# Recognition of a DUF4406 domain-containing protein by a nanobody

Target, a DUF4406 domain-containing protein from Bacillota: MKKLFISCPMKDKSNAEIIETRNTILERVKLATGEDDLELIDSFFQGAPHDATPLWFLGKSLELLSTADIVAFGPDWDKYRGCKMEHECAKKYGFKILLPEDYYPHCCG

Starting nanobody (VHH): EVQLVESGGGLVQTGDSLRLSCAASGSDVSNSLMAWFRQAPGKQRELVARVLDEDRIYYADFAKVRFTISRDTAKQTVYLQMSSLRPEDTAVYYCAVAYGSNRYWGQGTQVTVSS

Backbone model:
């Protein structure tokens, strides 16, 4: 079972919208790569400190990314610090990367 | 919902050409990611080619030289032109589209290449 890490800005999205967006990306990446047995890496963290910083969350996110077979970036990822840092790590450490132009149409969807 | 119907398969000889068609209905898929897959008996289904738009096309290594994917957005149809066919190309060929948060598949069309 291959694993997918998604790096996508979720600002102003409800939980339901986040789930739908992640599933949309998953199904498109499956089609784009031909990987039918691709599983999303769950990015939910239990036990985060009350005073957890954005950098703490980025560190945990990178731990999850390290287990991926494929790393996909969502629309507008390059406008957000966290996504850009995840991209730099994925690129420098030689992960298989899909960018929005690989699986998103010209119009949103 | 999207419905996909493949056609154009058949029995051909080594070296022949064949064009597969996949007609989509139920929704406008003009700007959706569409792909051709194939599945030979006893093997896993594998990607042949995908098209997002005319400038963003991908082919599997075995297909790069011999196969061409294209689409006619006015007809909601994607094509797979197969040339220099070989016995190892024998498979059921499936059309697929990523639309919304789902993937939709056709029923497939059989391509059989004899020696």
């Amino acid at each position: 079972m291959k694993k997918l890490f998604i790096s996508c800005p979720m600002k102003d999205k409800s939980n339901a919208e986040i789930i739908e967006t992640r599933n949309t990306i998953l199904e498109r990446v499956k089609l784009a790569t031909g990987e039918d047995d691709l599983e999303l890496i769950d990015s939910f963290f239990q036990g985060a400190p009350h005073d957890a910083t954005p950098l703490w969350f980025l560190g945990k996110s990178l731990e999850l990314l390290s287990t991926a077979d494929i790393v996909a970036f969502g629309p507008d990822w390059d406008k957000y610090r966290g996504c850009k840092m995840e991209h730099e790590c994925a690129k420098k450490y030689g992960f298989k990367i899909l960018l929005p132009e690989d699986y998103y149409p010209h119009c949103c969807g | 919902e999207v419905q996909l119907v493949e056609s154009g398969g058949g029995l051909v000889q080594t070296g022949d050409s064949l064009r597969l068609s996949c007609a989509a209905s139920g929704s406008d898929v003009s700007n959706s990611l569409m792909a051709w897959f194939r599945q030979a008996p006893g093997k896993q289904r594998e990607l042949v080619a995908r098209v997002l738009d005319e400038d963003r096309i991908y082919y599997a290594d075995f297909a790069k030289v011999r196969f061409t994917i294209s689409r006619d957005t006015a007809k909601q149809t994607v094509y797979l032109q197969m040339s220099s066919l070989r016995p190892e190309d024998t498979a059921v060929y499936y059309c697929a589209v990523a639309y919304g948060s789902n993937r939709y598949w056709g029923q497939g069309t059989q391509v059989t290449v004899s020696s």

The site joins two stretches of the target. One runs from E20 to D36, mostly as a helix that displays nonpolar L31 and A32 beside charged E27, R28 and K30. The other, from L98 to H106, offers backbone groups for hydrogen bonding and the rings of Y103, Y104 and P105. The nanobody meets this surface with all three CDRs and part of its framework.

Both chains are numbered sequentially, without an antibody numbering scheme. All structures, and all judgments of whether an edit helps or harms binding, are computed rather than measured. Each variant is built on the current lead, initially the starting nanobody, and compared with it.

## 1. N102S

N102S, in CDR3, is expected to leave affinity about the same. Asparagine and the smaller serine both only graze target E27, so the amide seems to contribute little. The edit is not kept.

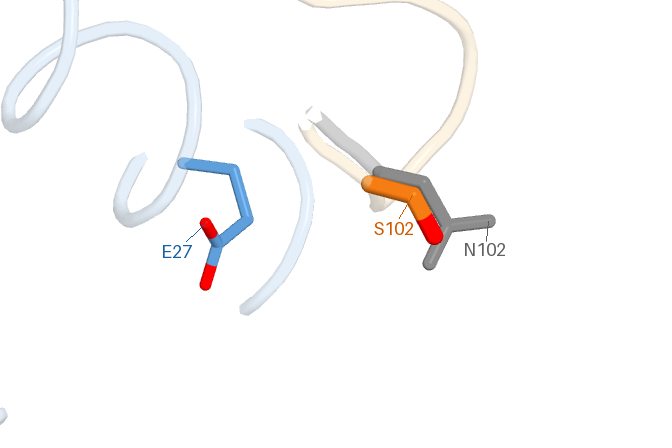
N102S beside target E27, with the old side chain in gray, the new one in orange and the target in blue. These views use one predicted model apiece and draw its polar contacts as dashes; the description keeps to bonds found in a majority of the models.

## 2. N31G, D53Y and R103K

Combining N31G in CDR1, D53Y in CDR2 and R103K in CDR3 is expected to reduce affinity greatly. In the current lead, N31 and D53 merely brush target P105 and H106, respectively. Binder R103 lies against target E27, K30 and L31 and forms salt bridges with E27 and D36. Lysine keeps the charge but may span the two carboxylates less well than a guanidinium group. The variant cannot be placed reliably, however, and no single edit can be blamed.

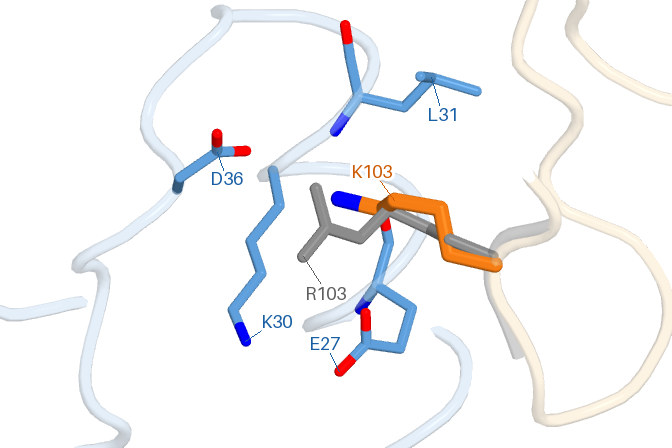
R103K with target E27, K30, L31 and D36, the variant overlaid on the earlier pose.

## 3. G100V

With G100V in CDR3, predicted affinity is essentially unchanged. Glycine skims target T24, and valine adds only a glancing approach to R28. A branched side chain apparently fits but buries little surface, and the current lead keeps glycine.

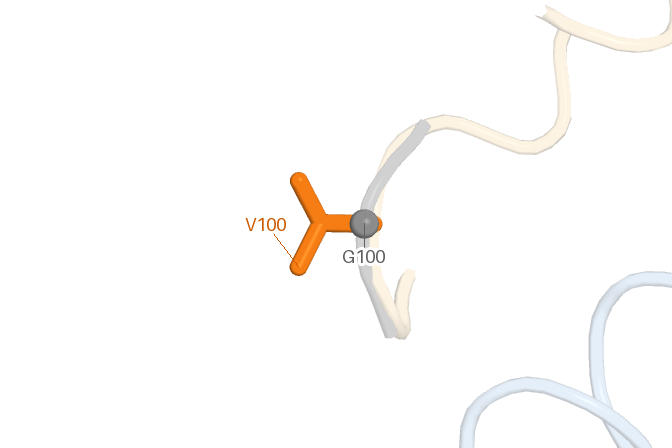
G100V, with no target residue near enough to be drawn.

## 4. N31Y, R56Q and R103Y

N31Y, R56Q and R103Y, one in each CDR, are together expected to reduce affinity sharply. Binder R56 ordinarily hydrogen-bonds to the target backbone at E101 and Y104, while R103 pairs with target E27 and D36. No dependable binding mode emerges for the variant. Removing two positive charges near acidic residues is a plausible cause, though the tyrosine at position 31 may contribute.

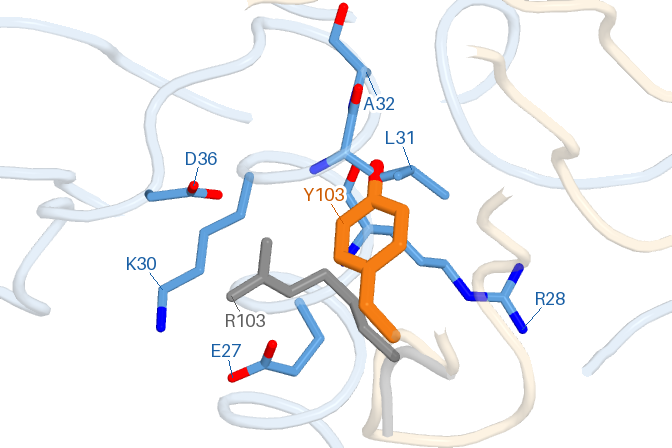
R103Y superimposed on the earlier pose, among target E27, R28, K30, L31, A32 and D36.

## 5. N31Q

The CDR1 edit N31Q is expected to preserve affinity. Glutamine extends the amide by one methylene yet stays at the fringe of target P105, as asparagine does. The current lead is unchanged.

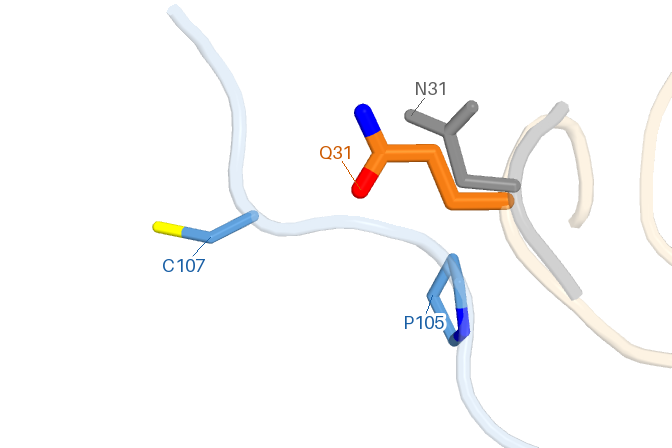
N31Q near target P105 and C107.

## 6. R56Y

R56Y alone, in CDR2, is expected to reduce affinity greatly. It removes the arginine that bonds to the backbone of target E101 and Y104, and the nanobody no longer settles into a clear position. A rigid aromatic ring may fit poorly where a flexible hydrogen-bond donor can adapt.

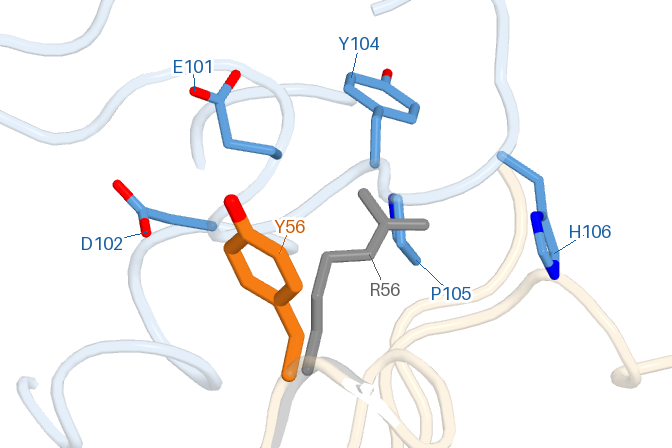
R56Y with target E101, D102, Y104, P105 and H106.

## 7. N31M, R50I and R56M

A variant with N31M in CDR1 and R50I and R56M in CDR2 is expected to reduce affinity severely. In the current lead, R50 rests on target A32 and hydrogen-bonds to the backbone of A32 and D102, linking the two stretches of the site. Isoleucine and methionine side chains cannot donate the bonds that R50 and R56 make. This may explain the loss, but the edits are confounded and the variant's placement is uncertain.

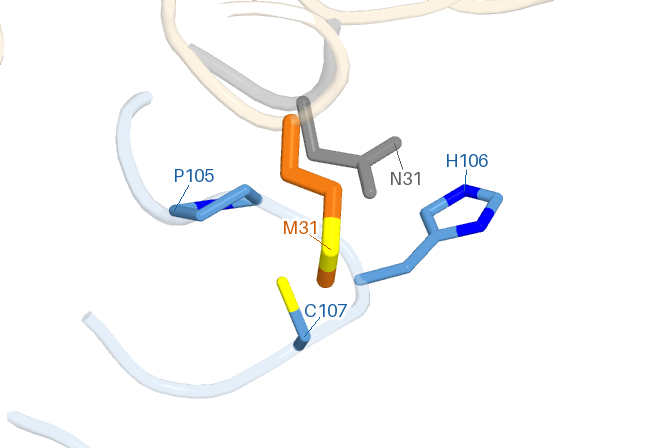
N31M laid over the earlier pose, near target P105, H106 and C107.

## 8. S101T

S101T, in CDR3, is expected to enhance affinity. Serine sits against target N23, whereas threonine reaches both N23 and E20, about a helical turn apart. The added methyl group probably covers more of the helix while the hydroxyl is retained. This variant becomes the current lead.

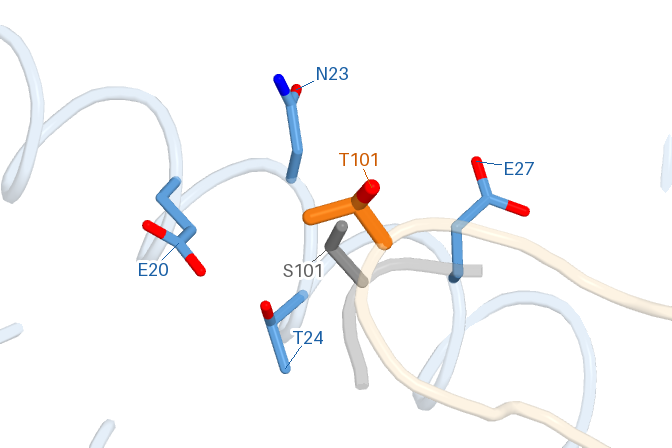
S101T alongside target E20, N23, T24 and E27.

## 9. G100P

G100P, at the neighboring CDR3 position, is expected to reduce affinity. Both residues make only faint contact with target T24, so the contacts offer no explanation. Since valine is tolerated in the starting design, proline's restricted backbone or missing amide hydrogen is a likelier cause than size.

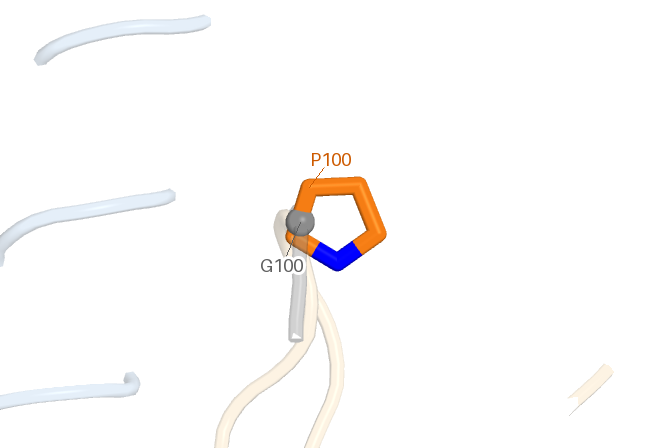
G100P, with no target residue within drawing distance.

## 10. N31M, R50Y and G100Y

Together, N31M, R50Y and G100Y are expected to reduce affinity by a wide margin. In the current lead, N31 now rests on target P105, R50 links target A32 and D102, and G100 skims target T24. The variant has no well-defined bound arrangement. Tyrosine is unlikely to reproduce the arginine's two-way link, but this edit is not isolated from the others.

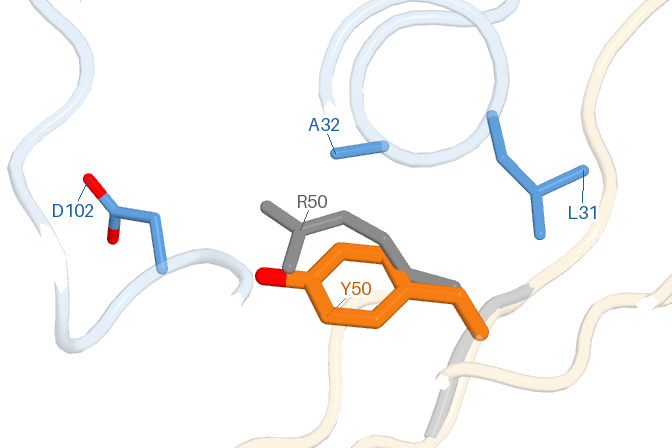
R50Y placed on the earlier pose, with target L31, A32 and D102.

## 11. N102D

The CDR3 edit N102D is expected to reduce affinity. Marginal contact with target E27 persists and the shape hardly changes, but the side chain becomes negative. Repulsion from E27, which needs no close contact, would account for both this result and the tolerance of neutral serine.

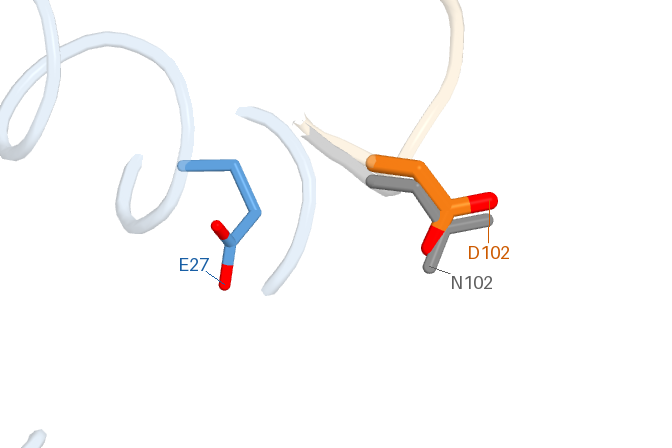
N102D next to target E27.

## 12. R103G

R103G, in CDR3, is expected to reduce affinity. The salt bridges to target E27 and D36 disappear, as does the side chain's contact with the helix, and glycine offers a backbone hydrogen bond to E27 instead.

The interface also shifts. Binder L47, A96 and A98 gain contact with target G34, L31 and E27, respectively, while binder A35 leaves L31 and R50 loses its bond to D102. The gains apparently fall short of replacing the arginine, even though it sits near the like charge of target K30.

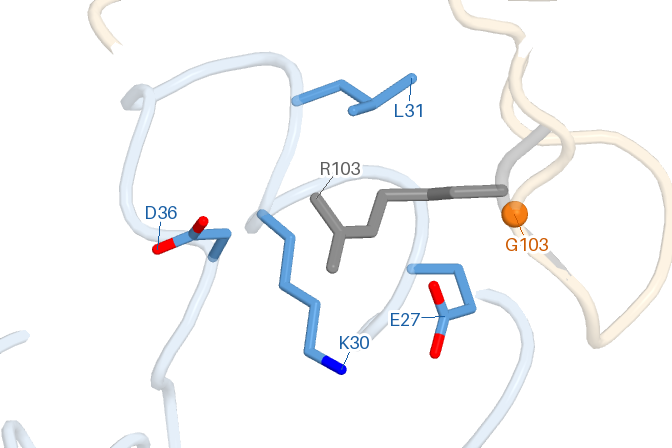
R103G facing target E27, K30, L31 and D36.

## 13. N31G, R56S and N102S

The combination of N31G, R56S and N102S is expected to enhance affinity. Binder R56, which in the current lead hydrogen-bonds to target H106, gives way to a serine bonded to the backbone of target E101. Glycine 31 loosens contact with target P105, and position 102 remains peripheral. Elsewhere, binder L47 meets target T33, while binder L52 and T101 lose their close contacts with P105 and N23, respectively.

A small polar residue at position 56 may let the nanobody seat differently, but the credit belongs to the set. All three edits pass into the current lead.

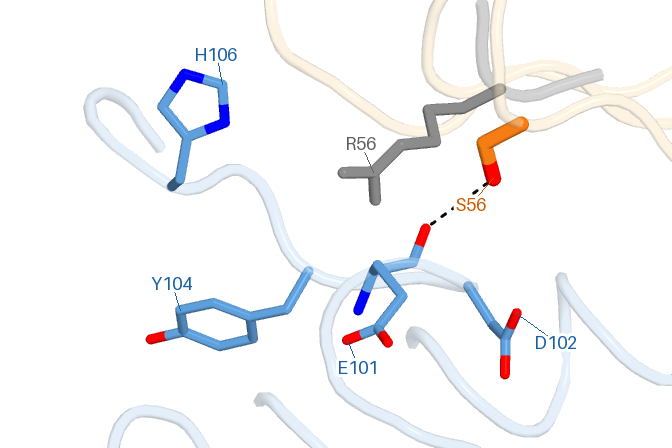
R56S among target E101, D102, Y104 and H106.

## 14. S56Y

S56Y is expected to reduce affinity steeply. The CDR2 serine that bonds to target E101 is gone, and no convincing complex is predicted. Tyrosine thus fares poorly in place of either long arginine or short serine, which suggests that the ring itself is the difficulty.

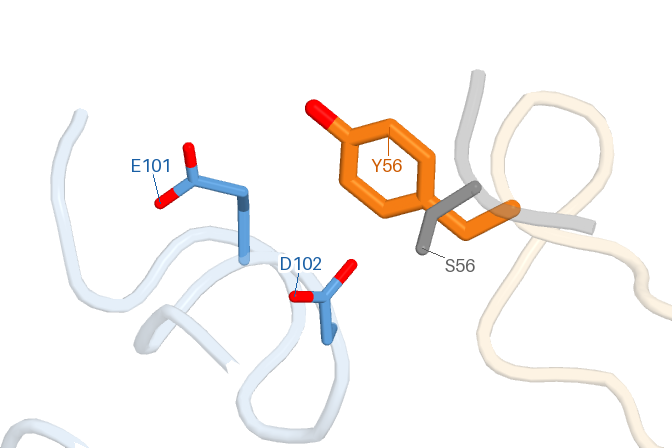
S56Y beside target E101 and D102.

## 15. G31T

G31T, in CDR1, is expected to have little effect on affinity. Threonine, like glycine, scarcely reaches target P105, consistent with a permissive position at the rim. The current lead retains glycine.

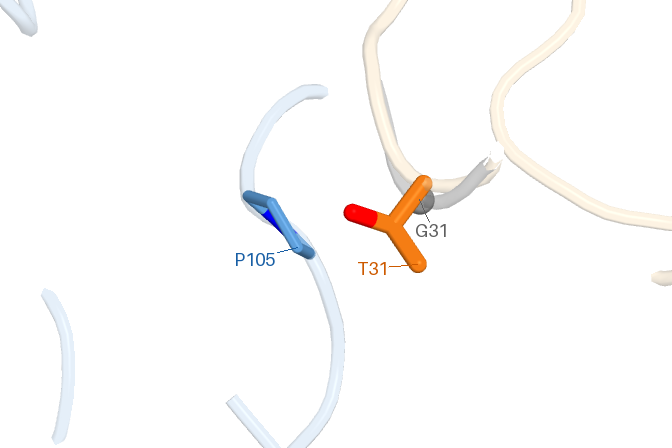
G31T near target P105.

## 16. T101R

T101R, in CDR3, is expected to reduce affinity greatly. Threonine by now only brushes target E20, T24 and E27. Arginine lies against E20 but forms no salt bridge with it. These contacts do not explain so large a loss, although the long side chain may be hard to accommodate where serine and threonine fit.

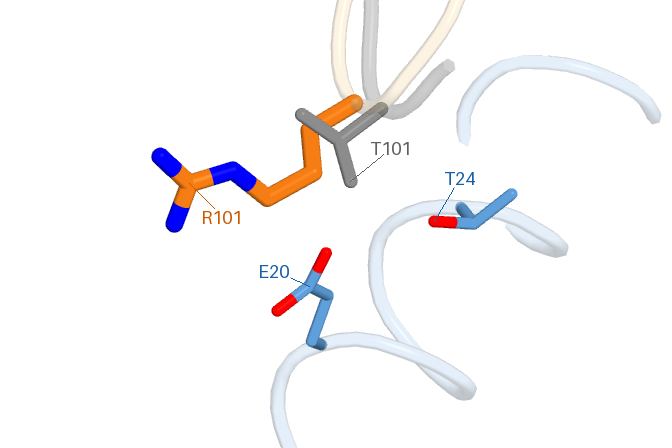
T101R with target E20 and T24.

## 17. S32E

S32E, in CDR1, is expected to enhance affinity. Serine has no persistent partner on the target, whereas glutamate forms a salt bridge with target R28 and rests against P105. Its length and charge appear to let a previously idle position engage both stretches of the site. The edit is kept.

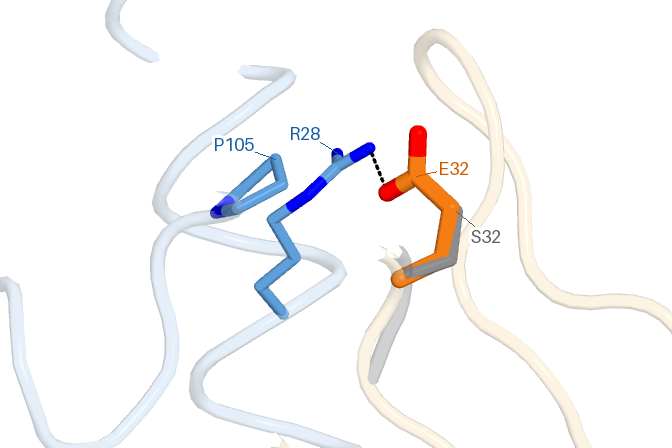
S32E with target R28 and P105.

## What the target wants from a binder

The best design overall carries N31G, S32E, R56S, S101T and N102S, which together are expected to enhance affinity greatly over the starting nanobody.

Final sequence: EVQLVESGGGLVQTGDSLRLSCAASGSDVSGELMAWFRQAPGKQRELVARVLDEDSIYYADFAKVRFTISRDTAKQTVYLQMSSLRPEDTAVYYCAVAYGTSRYWGQGTQVTVSS

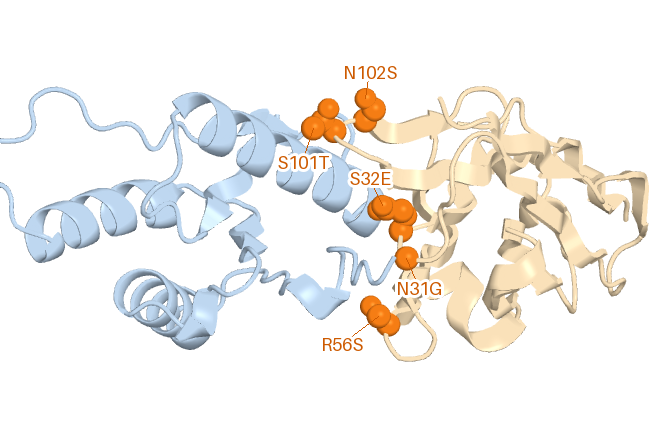
The final complex, with the target in pale blue, the binder in pale orange and side chains that differ from the start as orange spheres.

The modelled interface has a nonpolar core that no variant alters. Binder L33, A35 and F37 gather around target L31, binder L47 covers T33, and binder L52 lies against Y103 and Y104.

Around this core, the predictions favor matched charges: glutamate at binder position 32 for target R28, and arginine at 103 for target E27 and D36, with framework R45 also pairing with D36. They also favor hydrogen bonds to the target backbone, from binder R50 and S56, although R50 is only ever replaced, and S56 only introduced, alongside other edits. In CDR3, threonine is preferred at 101 and a neutral residue at 102, while the backbone of G100 bonds to target R28. Binder position 31 accepts several small or polar residues.

The predictions disfavor tyrosine at binder position 56, proline at 100, arginine at 101, aspartate at 102 and removal of the arginine side chain at 103. Added charge appears to pay when it can form a salt bridge, and an opposite charge nearby is not enough by itself.